An antibody Fv against a HigA family antidote protein

We begin with an antibody Fv that lies across the helices and a connecting loop of its target, an addiction module antidote protein of the HigA family. Every structure and outcome we discuss is a computational prediction, and none comes from an assay.

Target: MQAARHPLPRAPGLPPGVSPRAPWHPGRFLRHNYLAPLGLSQSEAARRLGVSRRRLHELVQGQRDMTPDTAIRCALVFHSDANFWLALQAAWDSFYAWKQLRAQLAGSH

Starting design: VH: QITLKESGPTLVKPTQTLTLTCTVSGFSLTSSVVNWIRQPPGKALEWLGVIGKLGVAQYNAAFMSRLTITKDNSKNQVVLTMNNMDPVDTATYYCARGFGGDIVGLYDYWGQGTLVTVSS VL: DIQMTQSPSSLSASVGDRVTITCKASQDVFNNLAWYQQKPGKAPKLLIYDATSRFTGVPDRFSGSGYGTDFTFTISSLQPEDIATYFCQQGEDTPFTFGQGTKLEIK

Structure prediction before any mutation:
């Protein structure tokens, strides 16, 4: 059985597992669901996580990824699931990778 | 409409305990942080403390030995208690909401303030 | 504690003038720097957050710049209603601290 080879369509549908709406960055989730409930400043959160103030600042601003190292630290400090943090990062990454690819495919014609 | 309003006594004698209530409207205390900030006459603003969404308070170390912040989510009230008042504590006391509800250290809406005078 | 030093402490300018106020933090506060306006007998109002962003409803003549320790607040064309005291404030670490203020008057 031979299928015709085609490039990706110009406007393909949403891939399975990609969020249909822009997800929260993991850093926004951290600020909203952990820092604000506990009344913690960014500097105090950095001290508790054992990371630099710059690293935490960039994370909560959405300018830095939730890395596996940071996810483990969040799990230890806030008693959360490290895989939960990694899943938030994966949702963010897959959404923006899809958005970029979709724009490239539309622009190729 | 987001509002905050401070209420309580305007005159307190030295050594007495000050209790101020911040009544909020247009947002929920379960989704927002609230700060207490004071301004002595003609002087800079001083941050006193913040109460988080879960009712955990953080205090300015300079005041923490005599300062308590609590809240009642169902009454939309945040309460400041400051023990052992002194004439230097004379100030206008404000409550203020964290920006967008959840940013600690940034204040988007303020109450009108209440002047508390500490004198004999 | 992070100290916020504001300059000048007072300023007199004419309507239409460009006004500049500076603020220096004793430690890196990144962009966690806000500017407030306070008129006599009134509560402060937020003008600028994250060092450069205007709050909702704030006129375009108000702007902020800077990152780290050195920050500038500008009124591009002073209006009569801009008579007030202006404060910077850092939100990076407790205690959250304010500058001493700049009293702005119209000549």
């Amino acid at each position: 059985m031979q299928a015709a080879r085609h490039p990706l369509p110009r406007a393909p549908g949403l891939p399975p597992g990609v969020s249909p709406r822009a997800p929260w960055h993991p850093g926004r989730f951290l600020r909203h669901n952990y820092l604000a409930p506990l009344g913690l400043s960014q500097s105090e959160a950095a001290r508790r996580l054992g990371v630099s103030r710059r690293r935490l600042h960039e994370l909560v601003q959405g300018q830095r990824d939730m890395t596996p190292d940071t996810a483990i630290r969040c799990a230890l400090v806030f008693h959360s699931d490290a895989n939960f943090w990694l899943a938030l990062q994966a949702a963010w990454d897959s959404f923006y990778a899809w958005k970029q690819l979709r724009a490239q495919l539309a622009g190729s014609h | 409409q987001i509002t905050l309003k401070e209420s309580g006594p305007t005159l307190v004698k030295p050594t007495q305990t000050l209790t101020l209530t911040c009544t909020v409207s247009g947002f929920s205390l379960t989704s927002s942080v609230v700060n207490w900030i004071r301004q002595p006459p003609g002087k800079a603003l001083e941050w006193l403390g913040v109460i988080g969404k879960l009712g955990v308070a953080q205090y300015n170390a300079a005041f923490m030995s005599r300062l308590t912040i609590t809240k009642d989510n169902s009454k939309n009230q945040v309460v400041l208690t400051m023990n052992n008042m002194d004439p230097v504590d004379t100030a206008t006391y404000y409550c203020a909401r964290g920006f967008g509800g959840d940013i600690v250290g940034l204040y988007d809406y303020w109450g009108q303030g209440t002047l508390v005078t500490v004198s004999s | 504690d992070i100290q916020m030093t504001q300059s000048p402490s007072s300023l007199s300018a004419s309507v239409g003038d460009r006004v500049t106020i500076t603020c220096k933090a004793s430690q890196d506060v990144f962009n966690n720097l806000a500017w407030y306006q306070q008129k006599p007998g009134k509560a402060p109002k937020l003008l600028i957050y994250d060092a450069t962003s205007r709050f909702t409803g704030v006129p375009d003549r108000f702007s902020g710049s800077g990152y780290g320790t050195d920050f500038t607040f500008t009124i591009s064309s002073l209006q009569p209603e801009d008579i007030a005291t202006y404060f910077c404030q850092q939100g990076e670490d407790t205690p959250f601290t304010f500058g001493q203020g700049t009293k702005l008057e119209i000549k």

Numbering runs sequentially along each chain, without an antibody numbering scheme. VH, mainly through CDR-H2 and CDR-H3, covers the target from Arg31 to Leu40, where it meets nonpolar side chains and accessible backbone. VL, through CDR-L1 and CDR-L3, faces a more polar surface: target Ser41, Gln42 and Ser43, along with Arg47, Arg53, Arg54 and His57. Each variant is built on the best design so far, which we call the reference, and is compared with it.

1. With VH G55I+D102L in place, predicted binding is far weaker than for the reference. VH Gly55 only grazes target Pro37, while VH Asp102 hydrogen-bonds to target His32 and rests against it. A leucine side chain cannot make that bond, and isoleucine may strain the loop, but the variant has no reliable placement on the target, so both explanations remain guesses.

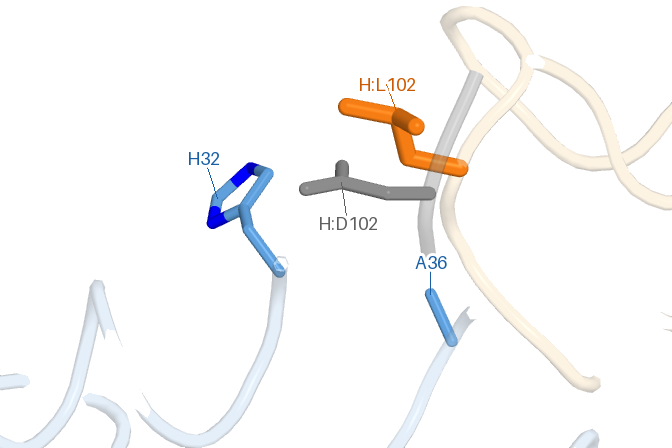
VH D102L is shown near target His32 and Ala36, with the old side chain in gray, the new one in orange and target residues in blue. Here and below, any dashes link polar atoms that lie close in one sampled model; a bond that most other predictions lack is treated as absent in the text.

2. Predicted binding by the VH K53T + VL F30W variant trails that of the reference. VH Lys53 hydrogen-bonds to target His32 and lies along Ala36 and Pro37, whereas threonine keeps only a backbone bond to Ala36. VL Phe30 covers target Arg53, Arg54 and His57, but tryptophan covers just Arg53, and nearby VL Asp28 lets go of those arginines. Either substitution could be responsible.

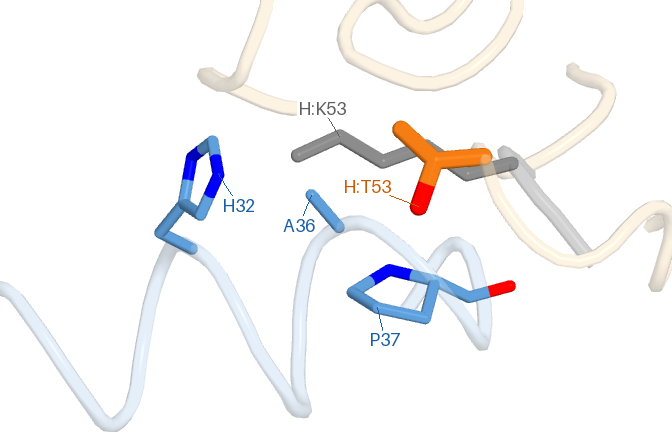
VH K53T is shown with target His32, Ala36 and Pro37.

3. The short version for VH D102M: likely worse binding, by prediction. Methionine still leans on target His32 but lacks the aspartate's hydrogen bond, and the backbone bond from VH Lys53 to target Ala36 also goes. This suggests that the histidine prefers a polar partner to nonpolar contact alone.

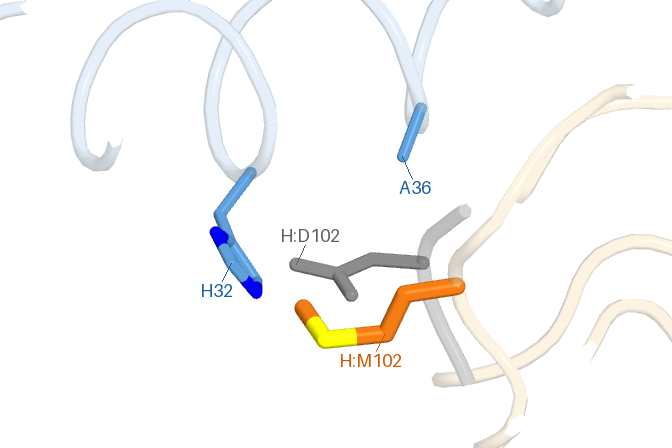
VH D102M is shown beside target His32 and Ala36.

4. Consider VH V104I + VL D93G. Relative to the reference, modelled affinity is sharply lowered. VH Val104 sits against target Gly39 and Leu40, and VL Asp93 hydrogen-bonds to target Ser41, touches Ser43 and forms a salt bridge with Arg47. The variant settles into no dependable orientation. Crowding by isoleucine or loss of the carboxylate could each contribute.

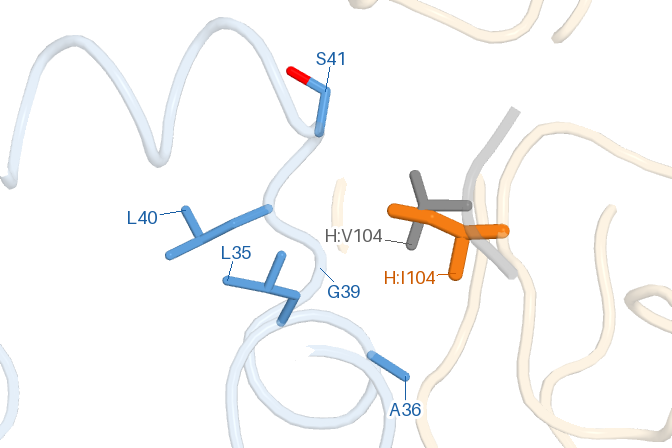
VH V104I is shown with target Gly39, Leu40 and Ser41.

5. With VL E92Y in place, binding is predicted to be much weaker than for the reference. The glutamate hydrogen-bonds to target Gln42 and Ser43 and pairs with the charge of Arg53. Tyrosine lies against the same residues, but of the polar links only a backbone bond to Ser43 survives. VL Asp28 also loses its backbone bond to target Arg53. The ring seems a poor exchange, even with a new bond from VL Asp93 to target Ser43.

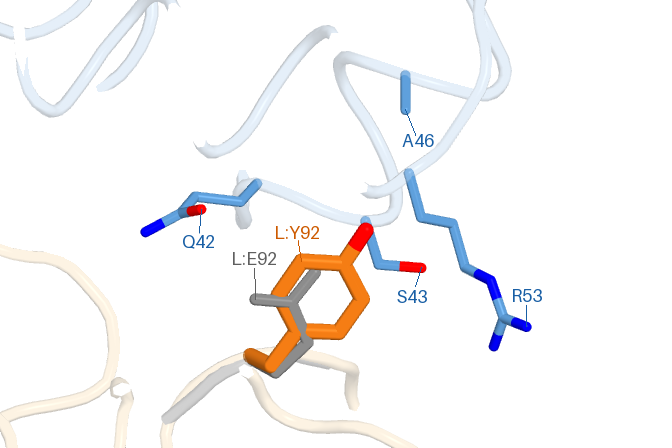
VL E92Y is shown among target Gln42, Ser43 and Arg53.

6. Computed binding by the VL S53N variant surpasses that of the reference. Neither serine nor asparagine at this CDR-L2 position makes lasting contact with the target. VH Asp102 now touches target Ala36, but the contacts do not really explain the gain. We carry VL S53N forward in the new reference.

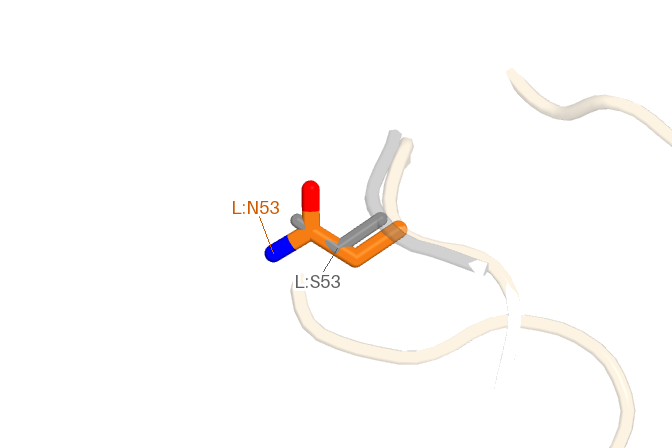
VL S53N is shown with no target residue near enough to draw.

7. The short version for VH Q58S: we expect far worse binding. In CDR-H2, glutamine hydrogen-bonds to the backbone of target Leu38 and rests on Gly39, while serine bonds only to the Gly39 backbone. Target Ala36 also loses its backbone bond to VH Lys53 and its contact with VH Asp102. Serine may be too short to reach Leu38.

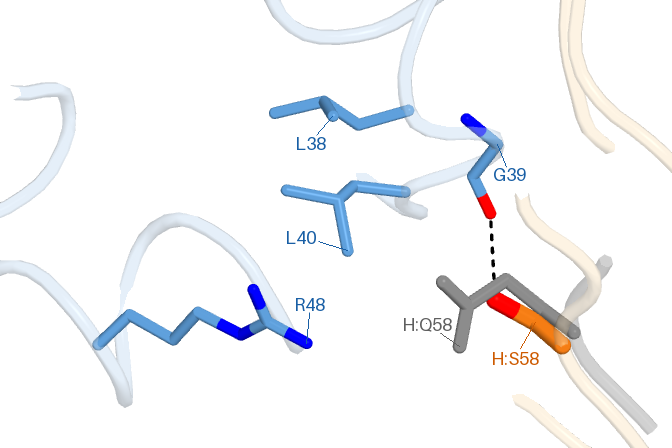
VH Q58S is shown with target Leu38, Gly39 and Leu40.

8. Consider VH K53G+Q58N. Relative to the reference, predicted affinity is raised. Glycine gives up the lysine's contacts with target His32 and Ala36, keeping a backbone bond to Pro37, and VH Asp102 slips off Ala36. Asparagine, however, bonds to the backbone of both target Leu38 and Gly39. Its amide plausibly outweighs those losses, though we cannot separate the substitutions. Both enter the reference.

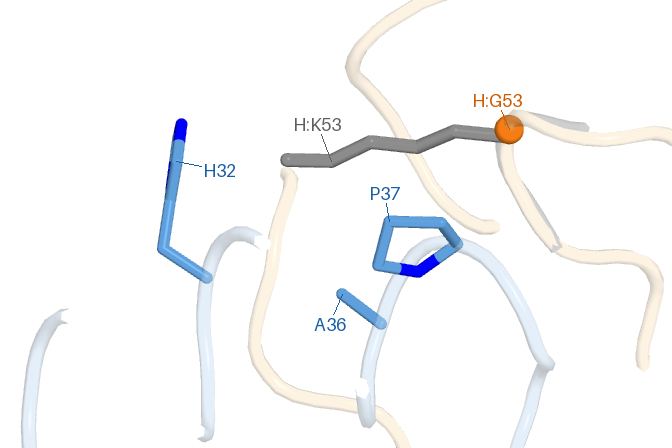
VH K53G is shown near target His32, Ala36 and Pro37.

9. With VL N32H+T94I in place, modelled binding is far weaker than for the reference. VL Asn32 only brushes target Gln42 and His57, whereas histidine presses on Gln42 and hydrogen-bonds to it. VL position 94 stays at the fringe of target Ser41. Meanwhile VH Val50 loses its packing against target Gly39, as does VH Asp102 against His32, so a local gain may come with a shift of the whole Fv.

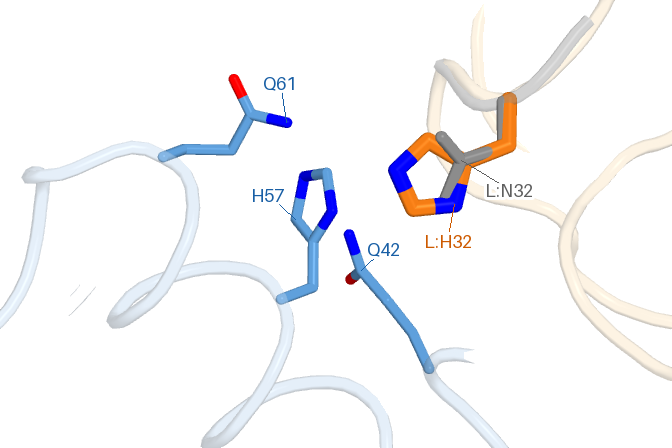
VL N32H is shown with target Gln42, His57 and Gln61.

10. Predicted binding by the VH V104L + VL D93Y variant falls far behind that of the reference. No trustworthy bound arrangement emerges, so we have only the old contacts to go on. Leucine may be too large for the valine's place on target Gly39 and Leu40, and tyrosine cannot supply the aspartate's salt bridge to target Arg47. These positions again change together, leaving the cause open.

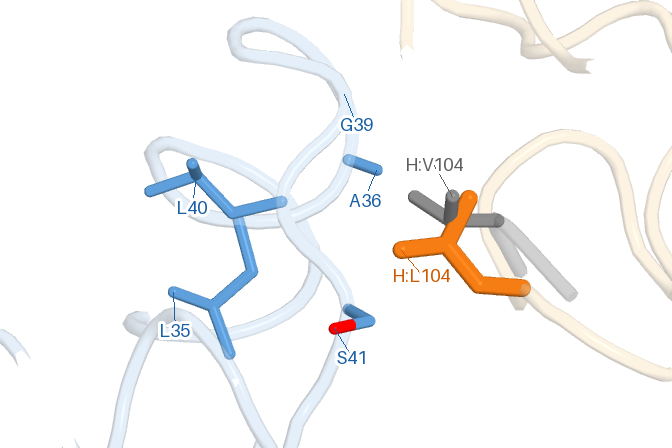
VH V104L is shown beside target Gly39, Leu40 and Ser41.

11. The short version for VH V56A + VL F30W: much worse binding is predicted. The reference sets VH Val56 against target Leu38, and VL Phe30 against target Arg53, Arg54 and His57. The variant cannot be placed with confidence. Alanine offers less nonpolar surface and tryptophan may fit the phenylalanine's site poorly, but neither is tested alone.

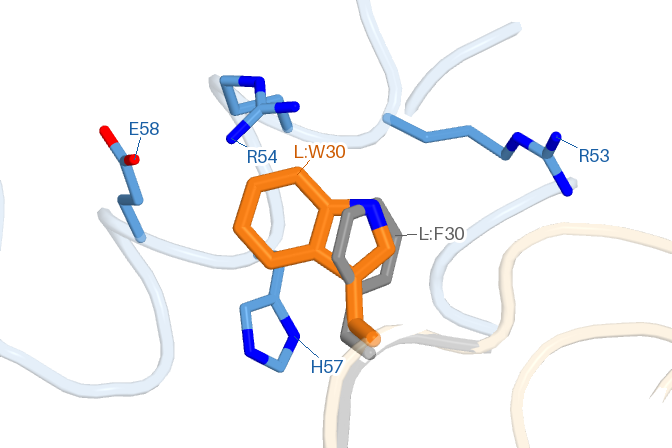
VL F30W is shown with target Arg53, Arg54 and His57.

12. Consider VL E92R+F96Q. Relative to the reference, computed affinity is greatly lowered. Arginine puts a positive charge where glutamate pairs with target Arg53, and glutamine removes the ring that rests on target Ser41. Repulsion and lost packing are reasonable suspects, although the modelled complex is too uncertain to show either.

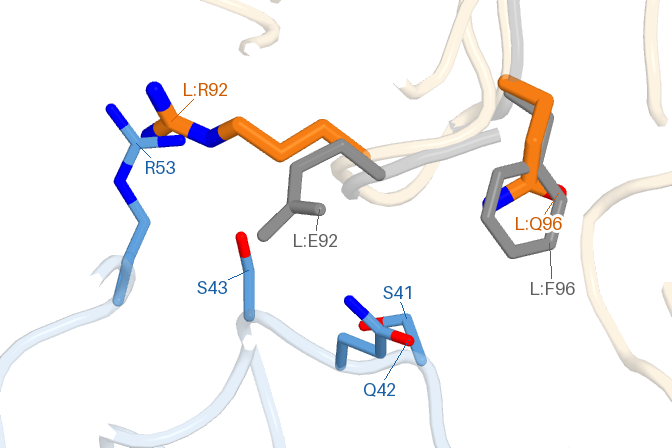
VL E92R+F96Q is laid onto the reference pose, beside target Ser41, Gln42, Ser43 and Arg53.

13. With VL D93N+T94P in place, expected binding is far weaker than for the reference. Asparagine still touches target Ser43, but it loses the bond to Ser41, and the salt bridge with Arg47 becomes a hydrogen bond. Proline only skims target Ser41, Glu44 and Arg47. The missing charge or a stiffened CDR-L3 may explain the drop, which comes despite new contact between VH Val104 and target Ser41.

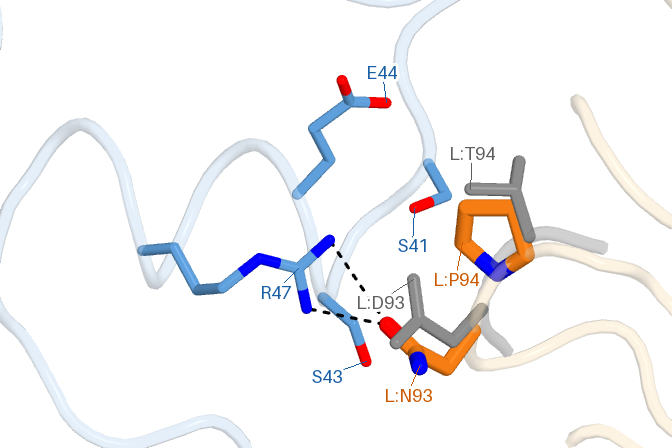
VL D93N+T94P is shown with target Ser41, Ser43, Glu44 and Arg47.

14. Modelled binding by the VL F30D+E92Y variant trails that of the reference by a wide margin. Aspartate trades the phenylalanine's broad packing for a salt bridge with target Arg54. Tyrosine makes backbone bonds to target Ser43 and Arg53 and leans on that arginine, without the glutamate's charge pairing. Elsewhere, VH Asp102 pairs with target Arg31 and VL Tyr67 bonds to Arg54, while VL Asp28 and Asp93 lose bonds to target Arg53 and Ser41, respectively. The new salt bridges apparently do not repay what is lost.

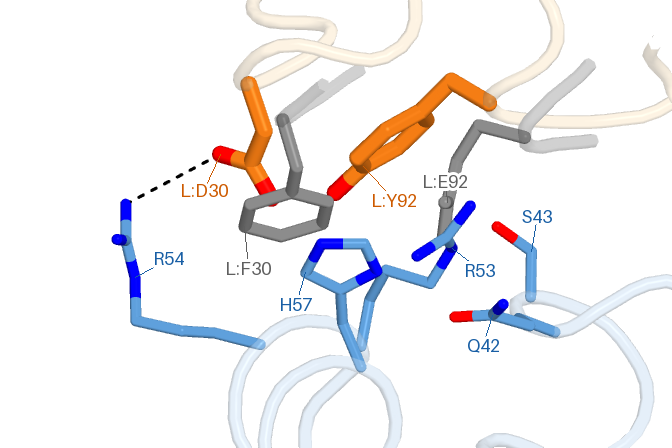
VL F30D+E92Y is shown with target Gln42, Ser43, Arg53, Arg54 and His57.

15. The short version for VH G53Y + VL E92L: likely better binding, as computed. Where glycine has only a backbone bond to target Pro37, tyrosine lies over Ala36 and Pro37, with backbone bonds to both. Leucine gives up the glutamate's side-chain bonds, but rests on target Gln42 and keeps the backbone bonds to Ser43. VL Asn32 now hydrogen-bonds to target Gln42 and His57, and VL Gln27 to target Arg53, although VL Asp28 and Asp93 lose their bonds to target Arg53 and Ser41. Added packing, with neighbours taking over the polar work, may explain the gain. Neither substitution earns the credit alone, and both go forward.

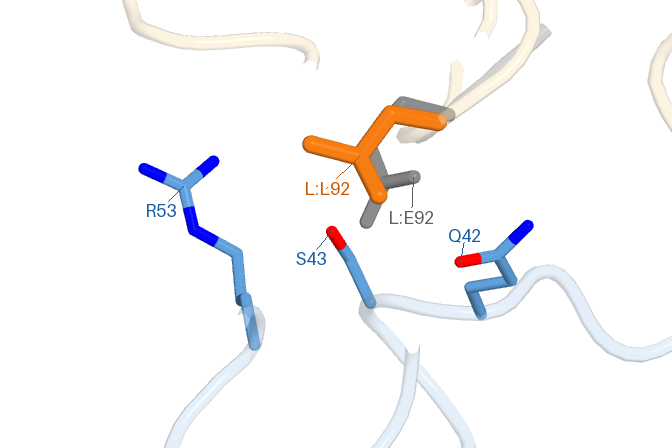
VL E92L is shown among target Gln42, Ser43 and Arg53.

16. Consider VH V56Y + VL D28E. Relative to the reference, predicted affinity is about unchanged. Tyrosine rests on target Leu38 as valine does. Glutamate hardly reaches target Arg53 and Arg54, so the aspartate's salt bridge to Arg54 goes, along with the bond from VL Gln27 to Arg53. The effects may be small or may cancel, and we keep the existing reference.

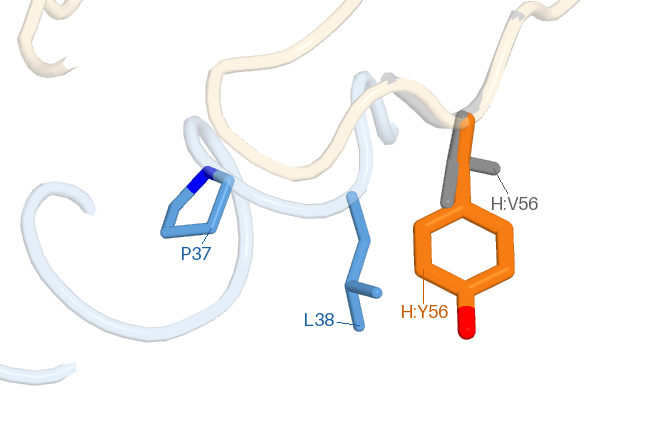
VH V56Y is shown beside target Pro37 and Leu38.

The best design overall is variant 15, which carries VH K53Y+Q58N and VL S53N+E92L relative to the start. It is predicted to bind far better than the starting design, and its interface is modelled with confidence.

Final design: VH: QITLKESGPTLVKPTQTLTLTCTVSGFSLTSSVVNWIRQPPGKALEWLGVIGYLGVANYNAAFMSRLTITKDNSKNQVVLTMNNMDPVDTATYYCARGFGGDIVGLYDYWGQGTLVTVSS VL: DIQMTQSPSSLSASVGDRVTITCKASQDVFNNLAWYQQKPGKAPKLLIYDATNRFTGVPDRFSGSGYGTDFTFTISSLQPEDIATYFCQQGLDTPFTFGQGTKLEIK

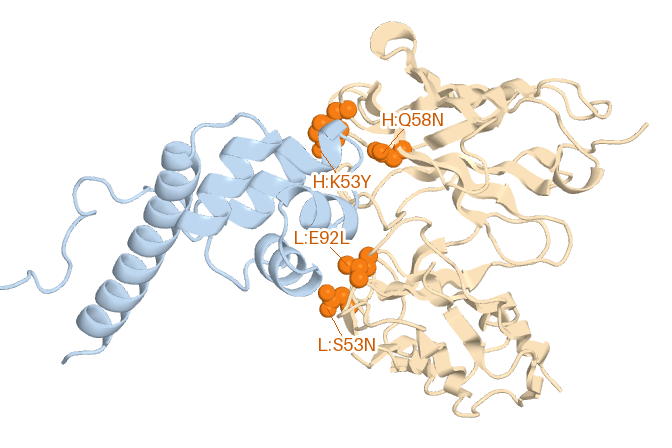
The whole final complex is shown with the target in pale blue, the binder in pale orange and the side chains that differ from the start as orange spheres.

So what does this target want? Along its stretch from Ala36 to Leu40, the predictions favor backbone hydrogen bonds surrounded by nonpolar packing. That means an amide at VH 58 that reaches the target's Leu38 backbone, with VH Val33, Val50, Leu54, Val56 and Val104 covering the surface. Tyrosine at VH 53 fits over target Ala36 and Pro37, and VH 102 does best as aspartate, a polar partner for target His32.

On the polar side, the predictions favor keeping VL Phe30 against the target's arginines and His57, VL Phe96 on target Ser41, and VL Asn32 and Asp93 beside target Gln42 and Ser43. VL 92 holds target Ser43 through its backbone and accepts glutamate or, at least alongside VH Tyr53, leucine. Asparagine at VL 53 helps for no visible reason.

The predictions argue against serine at VH 58, methionine at VH 102 and tyrosine at VL 92. With less certainty, because these come only in pairs, they also discourage enlarging VH Val104, replacing VL Phe30 or Asp93, and facing target Arg53 with another positive charge.